User: An arginine on a helix of my target, a Pasteurellaceae DUF6950 family protein, meets several residues of an 80-residue minibinder.

Target: MRYLDWEKRLVDVIERHQNQPFLLGTLDCCQFARNCLVALSIENIPEIPNYNSLRDALSVLRELGGISGVAQYLTGKQSVSVLKAKRGDLLMIKSDDPVFNYQALAICVGNVALATGKNGPVPVNRDKWLKCWEI

Starting binder: MKRYFTQEEADKLTDEFMAILLAKGLDYLRRRVAAGAPFDSLDLYDFLQEKIGDASDEKFDQLRVYVSHRVAEKVKEVLQ

In silico complex, binder last:
């Protein structure tokens, strides 16, 4: 269930992440996604276990069951087809980064999704969308 | 930046993990590459934990990054 003004809240959280450098454990793809969910949803969004290194991050990722497991952990839901994706829904997307198993989390903003890039959110086209969690 | 590993150990780890992947078969690797994910990073993490789990976090992280990129390249090369 979302806040009545969830659209404004989502815009505001995305704007707060503009021009912010990628920082593992603070402003990475999973923390960005969580910050968006916290902004738009009235539900309690659990915190991701802390990590301070790539080694720790992979341990947390393994514990939760990969990127898909992180999404299920944050939402408490099963994935649906990306064809059902609406603005504010959580997405798993294809990445070209082998270090994070070629996957990342993103937020649907309509025709594209936003995922954490080097210096803030970057657009991700629909051909990269793999799974969706309805928020 | 300071490198905590030698080229020789990185190449050895790369070749050893490639051997594990090749043992799974070329059809498996073709499917992985077609899906945009030449290998499973958690399999590489487990392999490195077995081989160099006693290494410092800095060394482990540097090797995982290097070996990840080298393996991704080699899988694509094998399938060309």
């Amino acid at each position: 269930m979302r806040y009545l003004d969830w659209e404004k809240r989502l815009v505001d959280v995305i704007e707060r992440h503009q021009n912010q450098p990628f920082l593992l454990g603070t402003l990475d793809c999973c923390q960005f996604a969580r910050n968006c969910l916290v902004a738009l949803s009235i539900e309690n969004i659990p915190e991701i276990p802390n990590y301070n290194s790539l080694r720790d991050a992979l341990s947390v990722l393994r514990e939760l069951g990969g990127i898909s497991g992180v999404a299920q952990y944050l939402t408490g839901k099963q994935s649906v087809s990306v064809l059902k994706a609406k603005r504010g829904d959580l997405l798993m997307i294809k990445s070209d980064d082998p270090v994070f198993n070629y996957q990342a989390l993103a937020i649907c903003v309509g025709n594209v999704a936003l995922a954490t890039g080097k210096n803030g959110p970057v657009p991700v086209n629909r051909d990269k969308w793999l799974k969706c969690w309805e928020i | 930046m300071k490198r905590y590993f030698t080229q020789e150990e990185a190449d050895k780890l790369t070749d050893e993990f490639m051997a594990i992947l090749l043992a799974k078969g070329l059809d498996y690797l073709r499917r992985r590459v077609a899906a945009g994910a030449p290998f499973d990073s958690l399999d590489l993490y487990d392999f490195l934990q077995e081989k160099i789990g006693d290494a410092s976090d800095e060394k482990f992280d540097q090797l995982r990054v290097y070996v990840s990129h080298r393996v991704a390249e080699k899988v694509k090369e094998v399938l060309q």

Advisor: That is target R55, whose helix forms the site together with the loop from D97 to Y102. All structures and binding effects here are computed, not measured. Mutated residues are the binder's, their contact partners are the target's, and the template is the best design so far.

User: A37 rests against Y102, D61 touches L54 and hydrogen-bonds to R55's backbone, and H69 meets P98. Is a candidate with A37→F, D61→T and H69→W predicted to bind more strongly?

Advisor: No, it appears weaker, with no reliable pose. The larger rings may crowd the target loop.

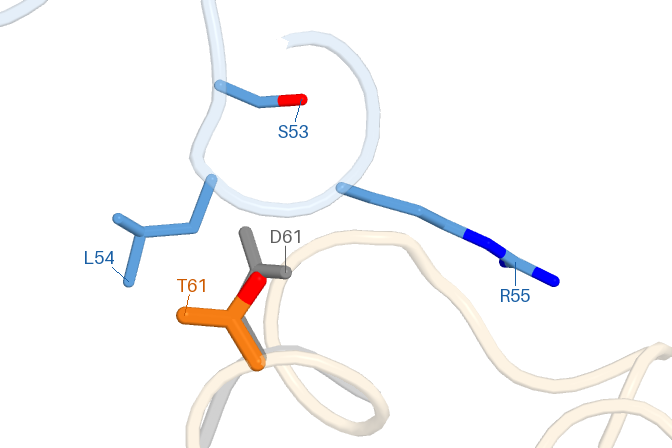
D61→T overlaid on the template's pose near S53, L54 and R55, with the old side chain gray, the new orange and target residues blue. These views use one predicted model apiece and draw its polar contacts as dashes; a bond that most other predictions lack is treated as absent in the text.

User: S56 grazes R55, D57 salt-bridges it, and R64 touches L58 and V99, bonding to V99's backbone. Would S56→F, D57→N and R64→K compromise the hold?

Advisor: Yes, that is the prediction. Placement is uncertain, but neutralizing a partner of R55 may contribute.

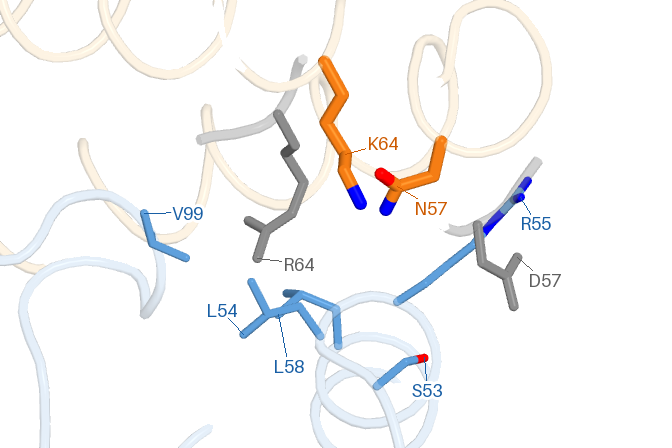
R64→K and D57→N overlaid near target L54, R55, L58 and V99.

User: A35 brushes K94, D40 hydrogen-bonds to N101, and D46 pairs with R62. Are A35→V, D40→S and D46→N likely to make the binder stickier?

Advisor: No, it is predicted to be less sticky. The new contacts are unclear, though asparagine cannot replace the charge facing R62.

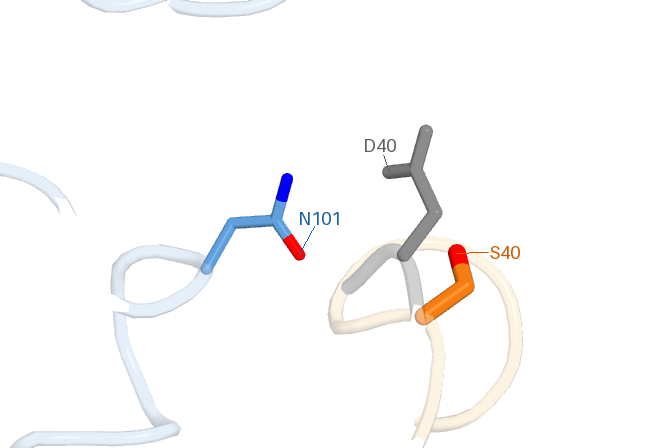
D40→S beside target N101.

User: L42 lies against R62, while A55's backbone and D57's carboxylate hold R55. Up, down or flat for binding with L42→M, A55→Y and D57→G?

Advisor: Down, as modelled, without a dependable pose. Glycine removes a charge and may loosen the binder's fourth helix.

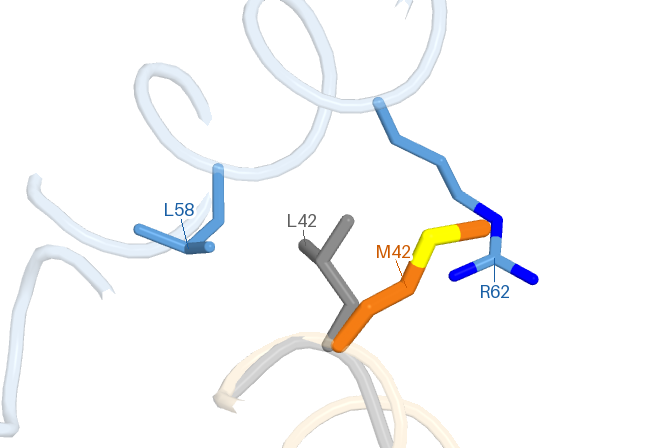
L42→M overlaid near target L58 and R62.

User: Y45 touches L58, Q49 hydrogen-bonds to R55, and V65 touches V99. Are Y45→F, Q49→E and V65→I likely to reinforce the interaction?

Advisor: Yes, reinforcement is predicted, and this becomes the template. F45 keeps L58, E49 forms a salt bridge with R55, and I65 reaches L54 as well as V99. Both the added charge pair and the wider nonpolar contact could help, but neither is isolated.

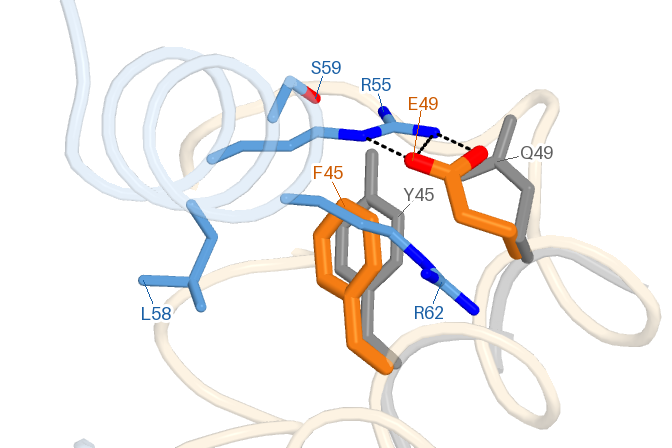
Y45→F and Q49→E with target R55, L58, S59 and R62.

User: P38 leans on Y102, and S41 hydrogen-bonds with N101. Is the P38→L, S41→I candidate predicted to bind more strongly?

Advisor: No, it appears far weaker and cannot be placed reliably. The turn into the binder's third helix may need proline's rigidity or serine's small hydroxyl.

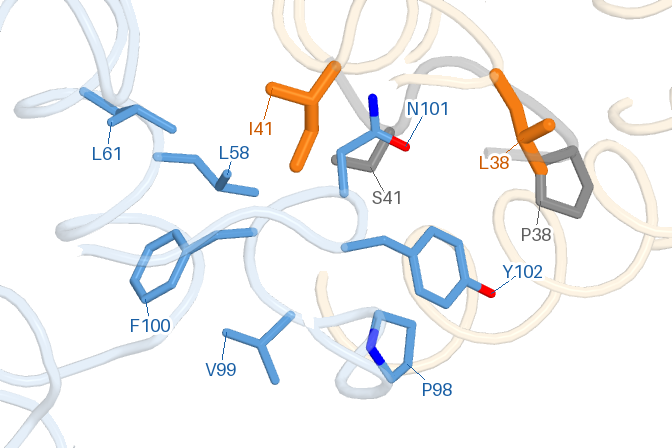
S41→I and P38→L near target V99, N101 and Y102.

User: D46 pairs with R62, E49 pairs with R55, and H69 touches P98. Would D46→E, E49→D and H69→Q compromise the hold?

Advisor: Yes, a looser hold is expected, with uncertain geometry. Both acids keep their charge, so their reach may matter, or else the lost histidine ring.

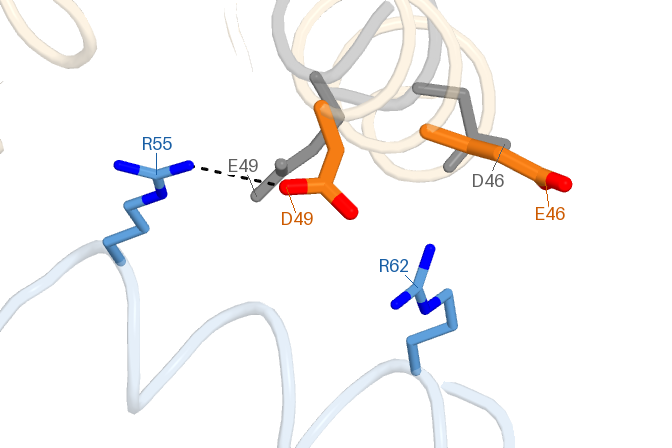
E49→D and D46→E with target R55 and R62.

User: E49 and A55 engage R55, and D61 bonds to the backbone of L54 and R55. Would E49→P, A55→L and D61→E make the binder stickier?

Advisor: No, less sticky by prediction. No clear pose emerges, but proline removes a charge and could distort the third helix.

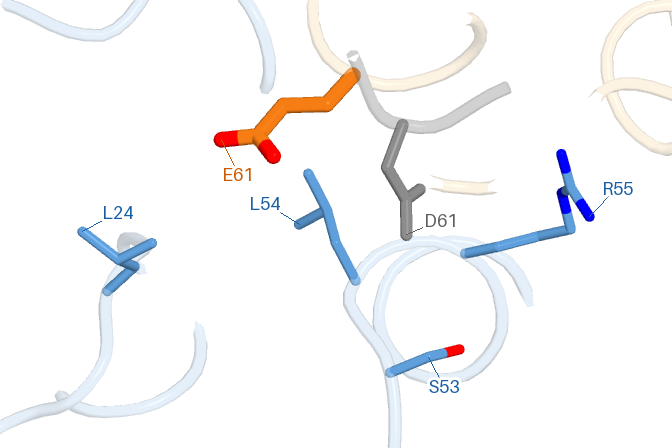
D61→E near target L24, S53, L54 and R55.

User: R32 only skims N101, and D61 has those backbone bonds. Up, down or flat for R32→Y with D61→E?

Advisor: Sharply down in the computation, with no trustworthy pose. Aspartate suits the exposed backbone amides at the start of a helix, and glutamate may overshoot them, though the tyrosine could also be responsible.

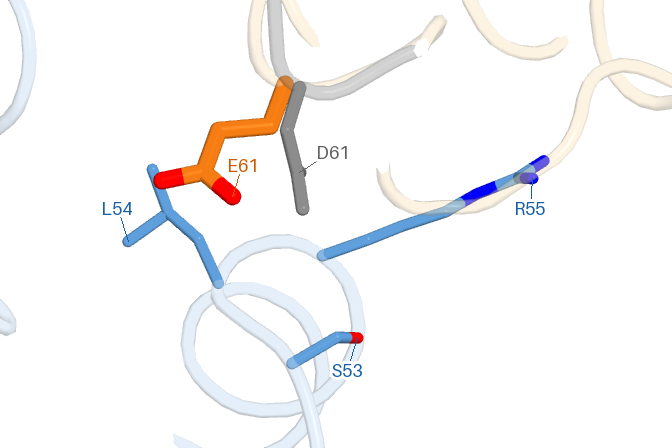
D61→E overlaid near target S53, L54 and R55.

User: D40 bonds to N101, G53's backbone bonds to R55, and S68 touches P98 and V99. Would D40→H, G53→Y and S68→Y reinforce the interaction?

Advisor: No, they are expected to undermine it. The arrangement is unresolved, but these positions may lack room for rings.

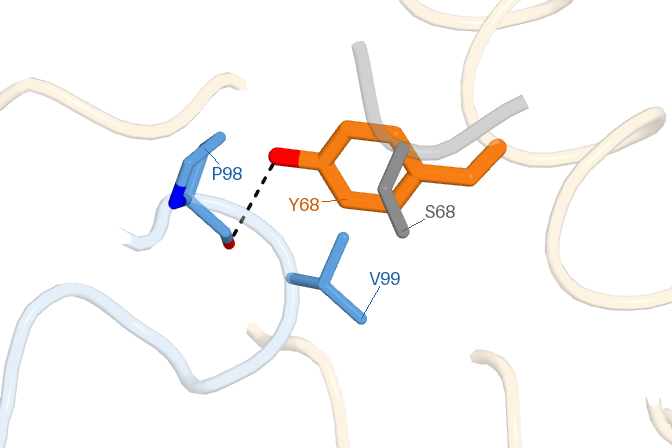
S68→Y beside target P98 and V99.

User: A34 has no lasting contact, F45 touches L58, and I65 touches L54 and V99. Is a candidate with A34→E, F45→Y and I65→D predicted to bind more strongly?

Advisor: Yes, it appears stronger, and all three carry forward. Y45 spans L58, S59 and R62, while binder S41 gains hydrogen bonds to N101 and V99's backbone. These may outweigh lost packing, including binder F39 against P98. Neither E34 nor D65 steadily touches the target, so contacts don't explain their roles.

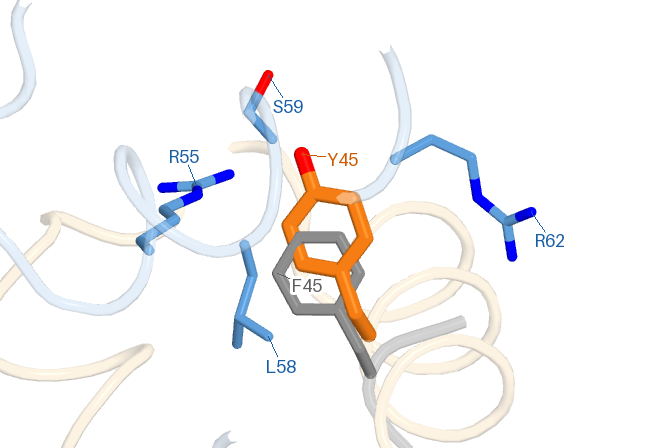
F45→Y with target R55, L58, S59 and R62.

User: K24 and D65 lack steady partners, and Y45 spans that helical patch. Would K24→L, Y45→F and D65→I compromise the hold?

Advisor: Yes, severely in the prediction, leaving no credible pose. F45 and I65 belonged to an earlier template, so this may reflect undoing the latest gain, a cost of L24, or both.

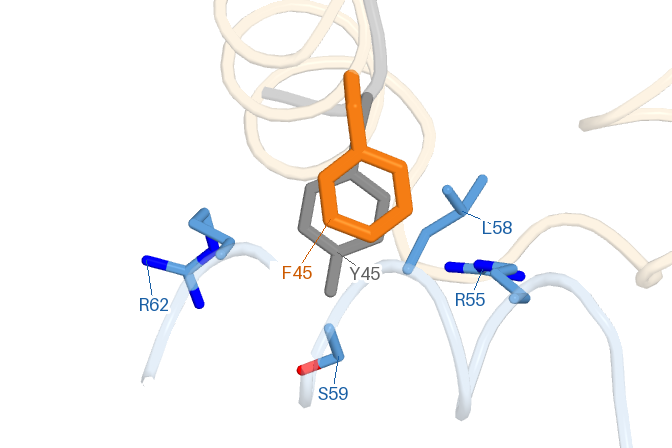
Y45→F with target R55, L58, S59 and R62.

User: S41 bonds to V99 and N101, L42 touches L61 and R62, and G53 bonds to R55. Would S41→F, L42→N and G53→F make the binder stickier?

Advisor: No, far less sticky as modelled. The contacts are uncertain, but phenylalanines may crowd two tight spots, and asparagine poorly replaces leucine's nonpolar surface.

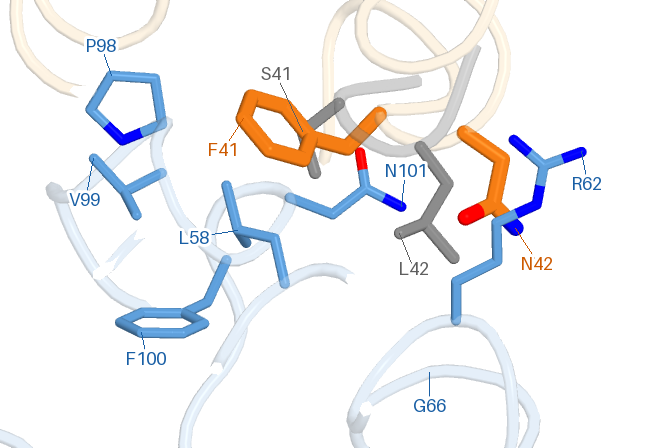
S41→F and L42→N near target L58, R62, V99 and N101.

User: R32 grazes N101, E49 pairs with R55, and F60 lies against R55. Up, down or flat for R32→Q, E49→Y and F60→Y?

Advisor: Predicted binding goes far down, with no settled pose. Disturbing the acidic and aromatic surroundings of R55 is a plausible cause.

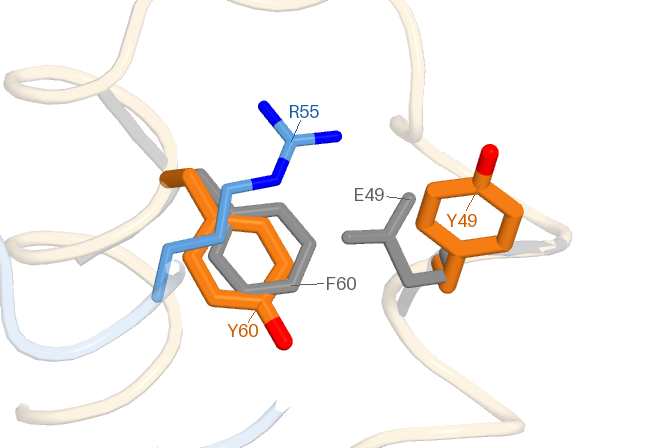
F60→Y and E49→Y overlaid around target R55.

User: L42 touches L61 and R62, Y45 touches L58, S59 and R62, and D57 pairs with R55 near the like-charged D56. Would L42→F, Y45→F and D57→E reinforce the interaction?

Advisor: No, it is predicted to be greatly undermined. F42 adds G66, F45 touches R55 and L58, and E57 keeps the salt bridge while bonding to S53. Binder S41 trades two hydrogen bonds with V99 and N101 for one to P98, so the new contacts may come at the expense of the fit to that loop.

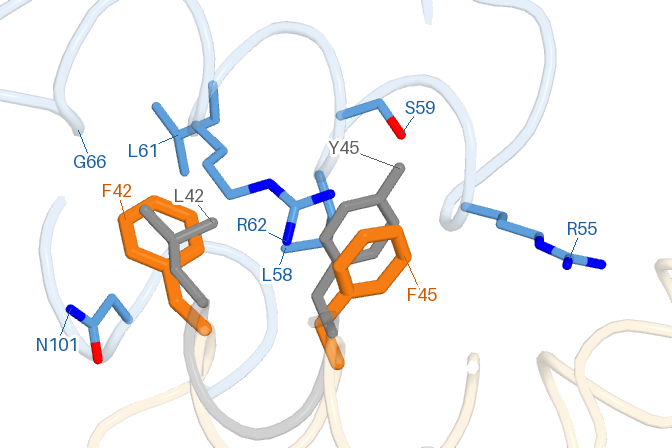
L42→F and Y45→F near target R55, L58, L61, R62 and G66.

User: A37 touches Y102, and R64 now touches L54 and V99. Is the A37→T, R64→M candidate predicted to bind more strongly?

Advisor: Yes, it appears far stronger and becomes the template. T37 only brushes N101 and Y102, while M64 nestles among L54, L58 and V99. Binder S68 and H69 regain contact with P98. Methionine probably suits this nonpolar patch better than a charged arginine, although threonine may contribute.

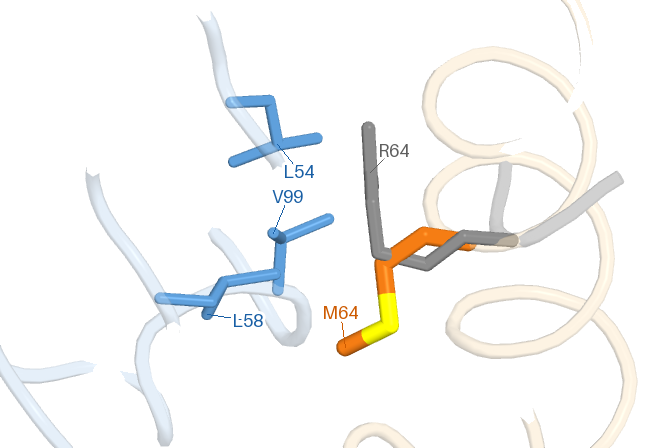
R64→M among target L54, L58 and V99.

User: E49 salt-bridges R55, I52 skims it, and F60 rests against it. Would E49→D, I52→R and F60→H compromise the hold?

Advisor: Yes, a much weaker hold is expected. The binder shifts, none of the new residues keeps a steady contact, and binder D40 leaves N101 for R62. A shorter acid, a smaller ring and an added positive charge probably dismantle the pocket for R55.

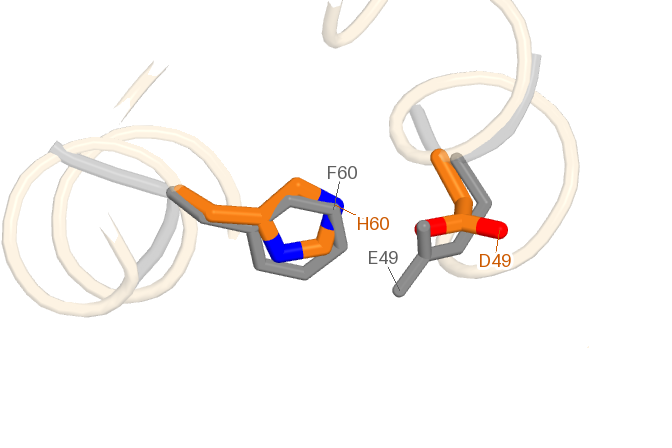
E49→D and F60→H, with the old binder overlaid on the new pose and no target residue close enough to draw.

User: T37 brushes N101 and Y102, S41 bonds to V99 and N101, and D43 grazes R62. Would T37→M, S41→I and D43→Q make the binder stickier?

Advisor: No, it is computed to be far less sticky. M37 settles against N101 and Y102, Q43 has no steady partner, and I41 touches L58, P98, V99 and N101 but keeps only its backbone hydrogen bond. Extra packing may not repay the loss of serine's hydroxyl.

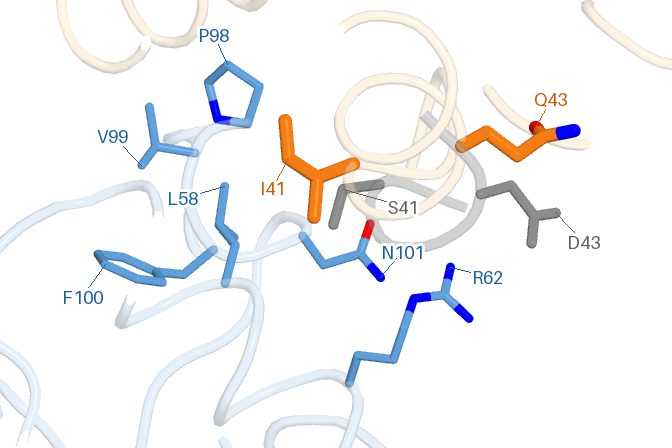
S41→I and D43→Q near target L58, R62, V99 and N101.

User: Which design comes out best?

Advisor: The template carrying A34→E, A37→T, Q49→E, R64→M and V65→D relative to the start. It has a confidently modelled interface and far stronger predicted binding.

Final binder: MKRYFTQEEADKLTDEFMAILLAKGLDYLRRRVEAGTPFDSLDLYDFLEEKIGDASDEKFDQLMDYVSHRVAEKVKEVLQ

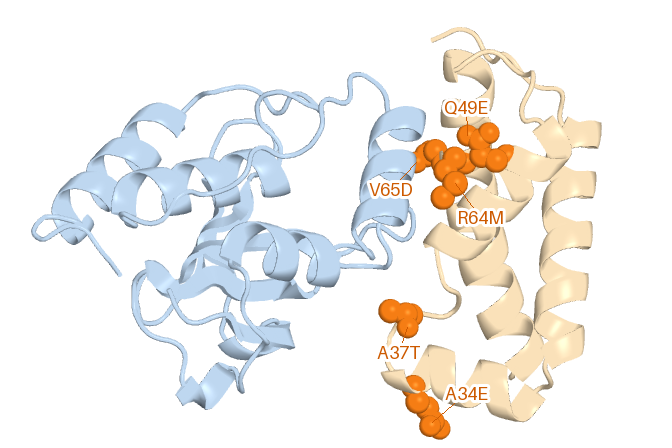
The final complex, with the target pale blue, the binder pale orange and side chains that differ from the start as orange spheres.

User: What does this target want from a binder?

Advisor: The predictions favor enclosing target R55 with the binder's acids E49 and D57, the ring of F60, and the backbone of G53 and A55. Binder D61 meets the start of the target helix, while D46 pairs with target R62. They also favor flexible, nonpolar M64 against target L54, L58 and V99, with binder L42 and Y45 along the helix. At the target loop, small polar D40 and S41 supply hydrogen bonds, flanked by packing from binder P38, S68 and H69.

Mutations came in groups, so individual preferences remain inferences. Still, the predictions disfavor candidates that remove or resize the interface acids, or put bulky side chains at binder positions 41, 53 and 55.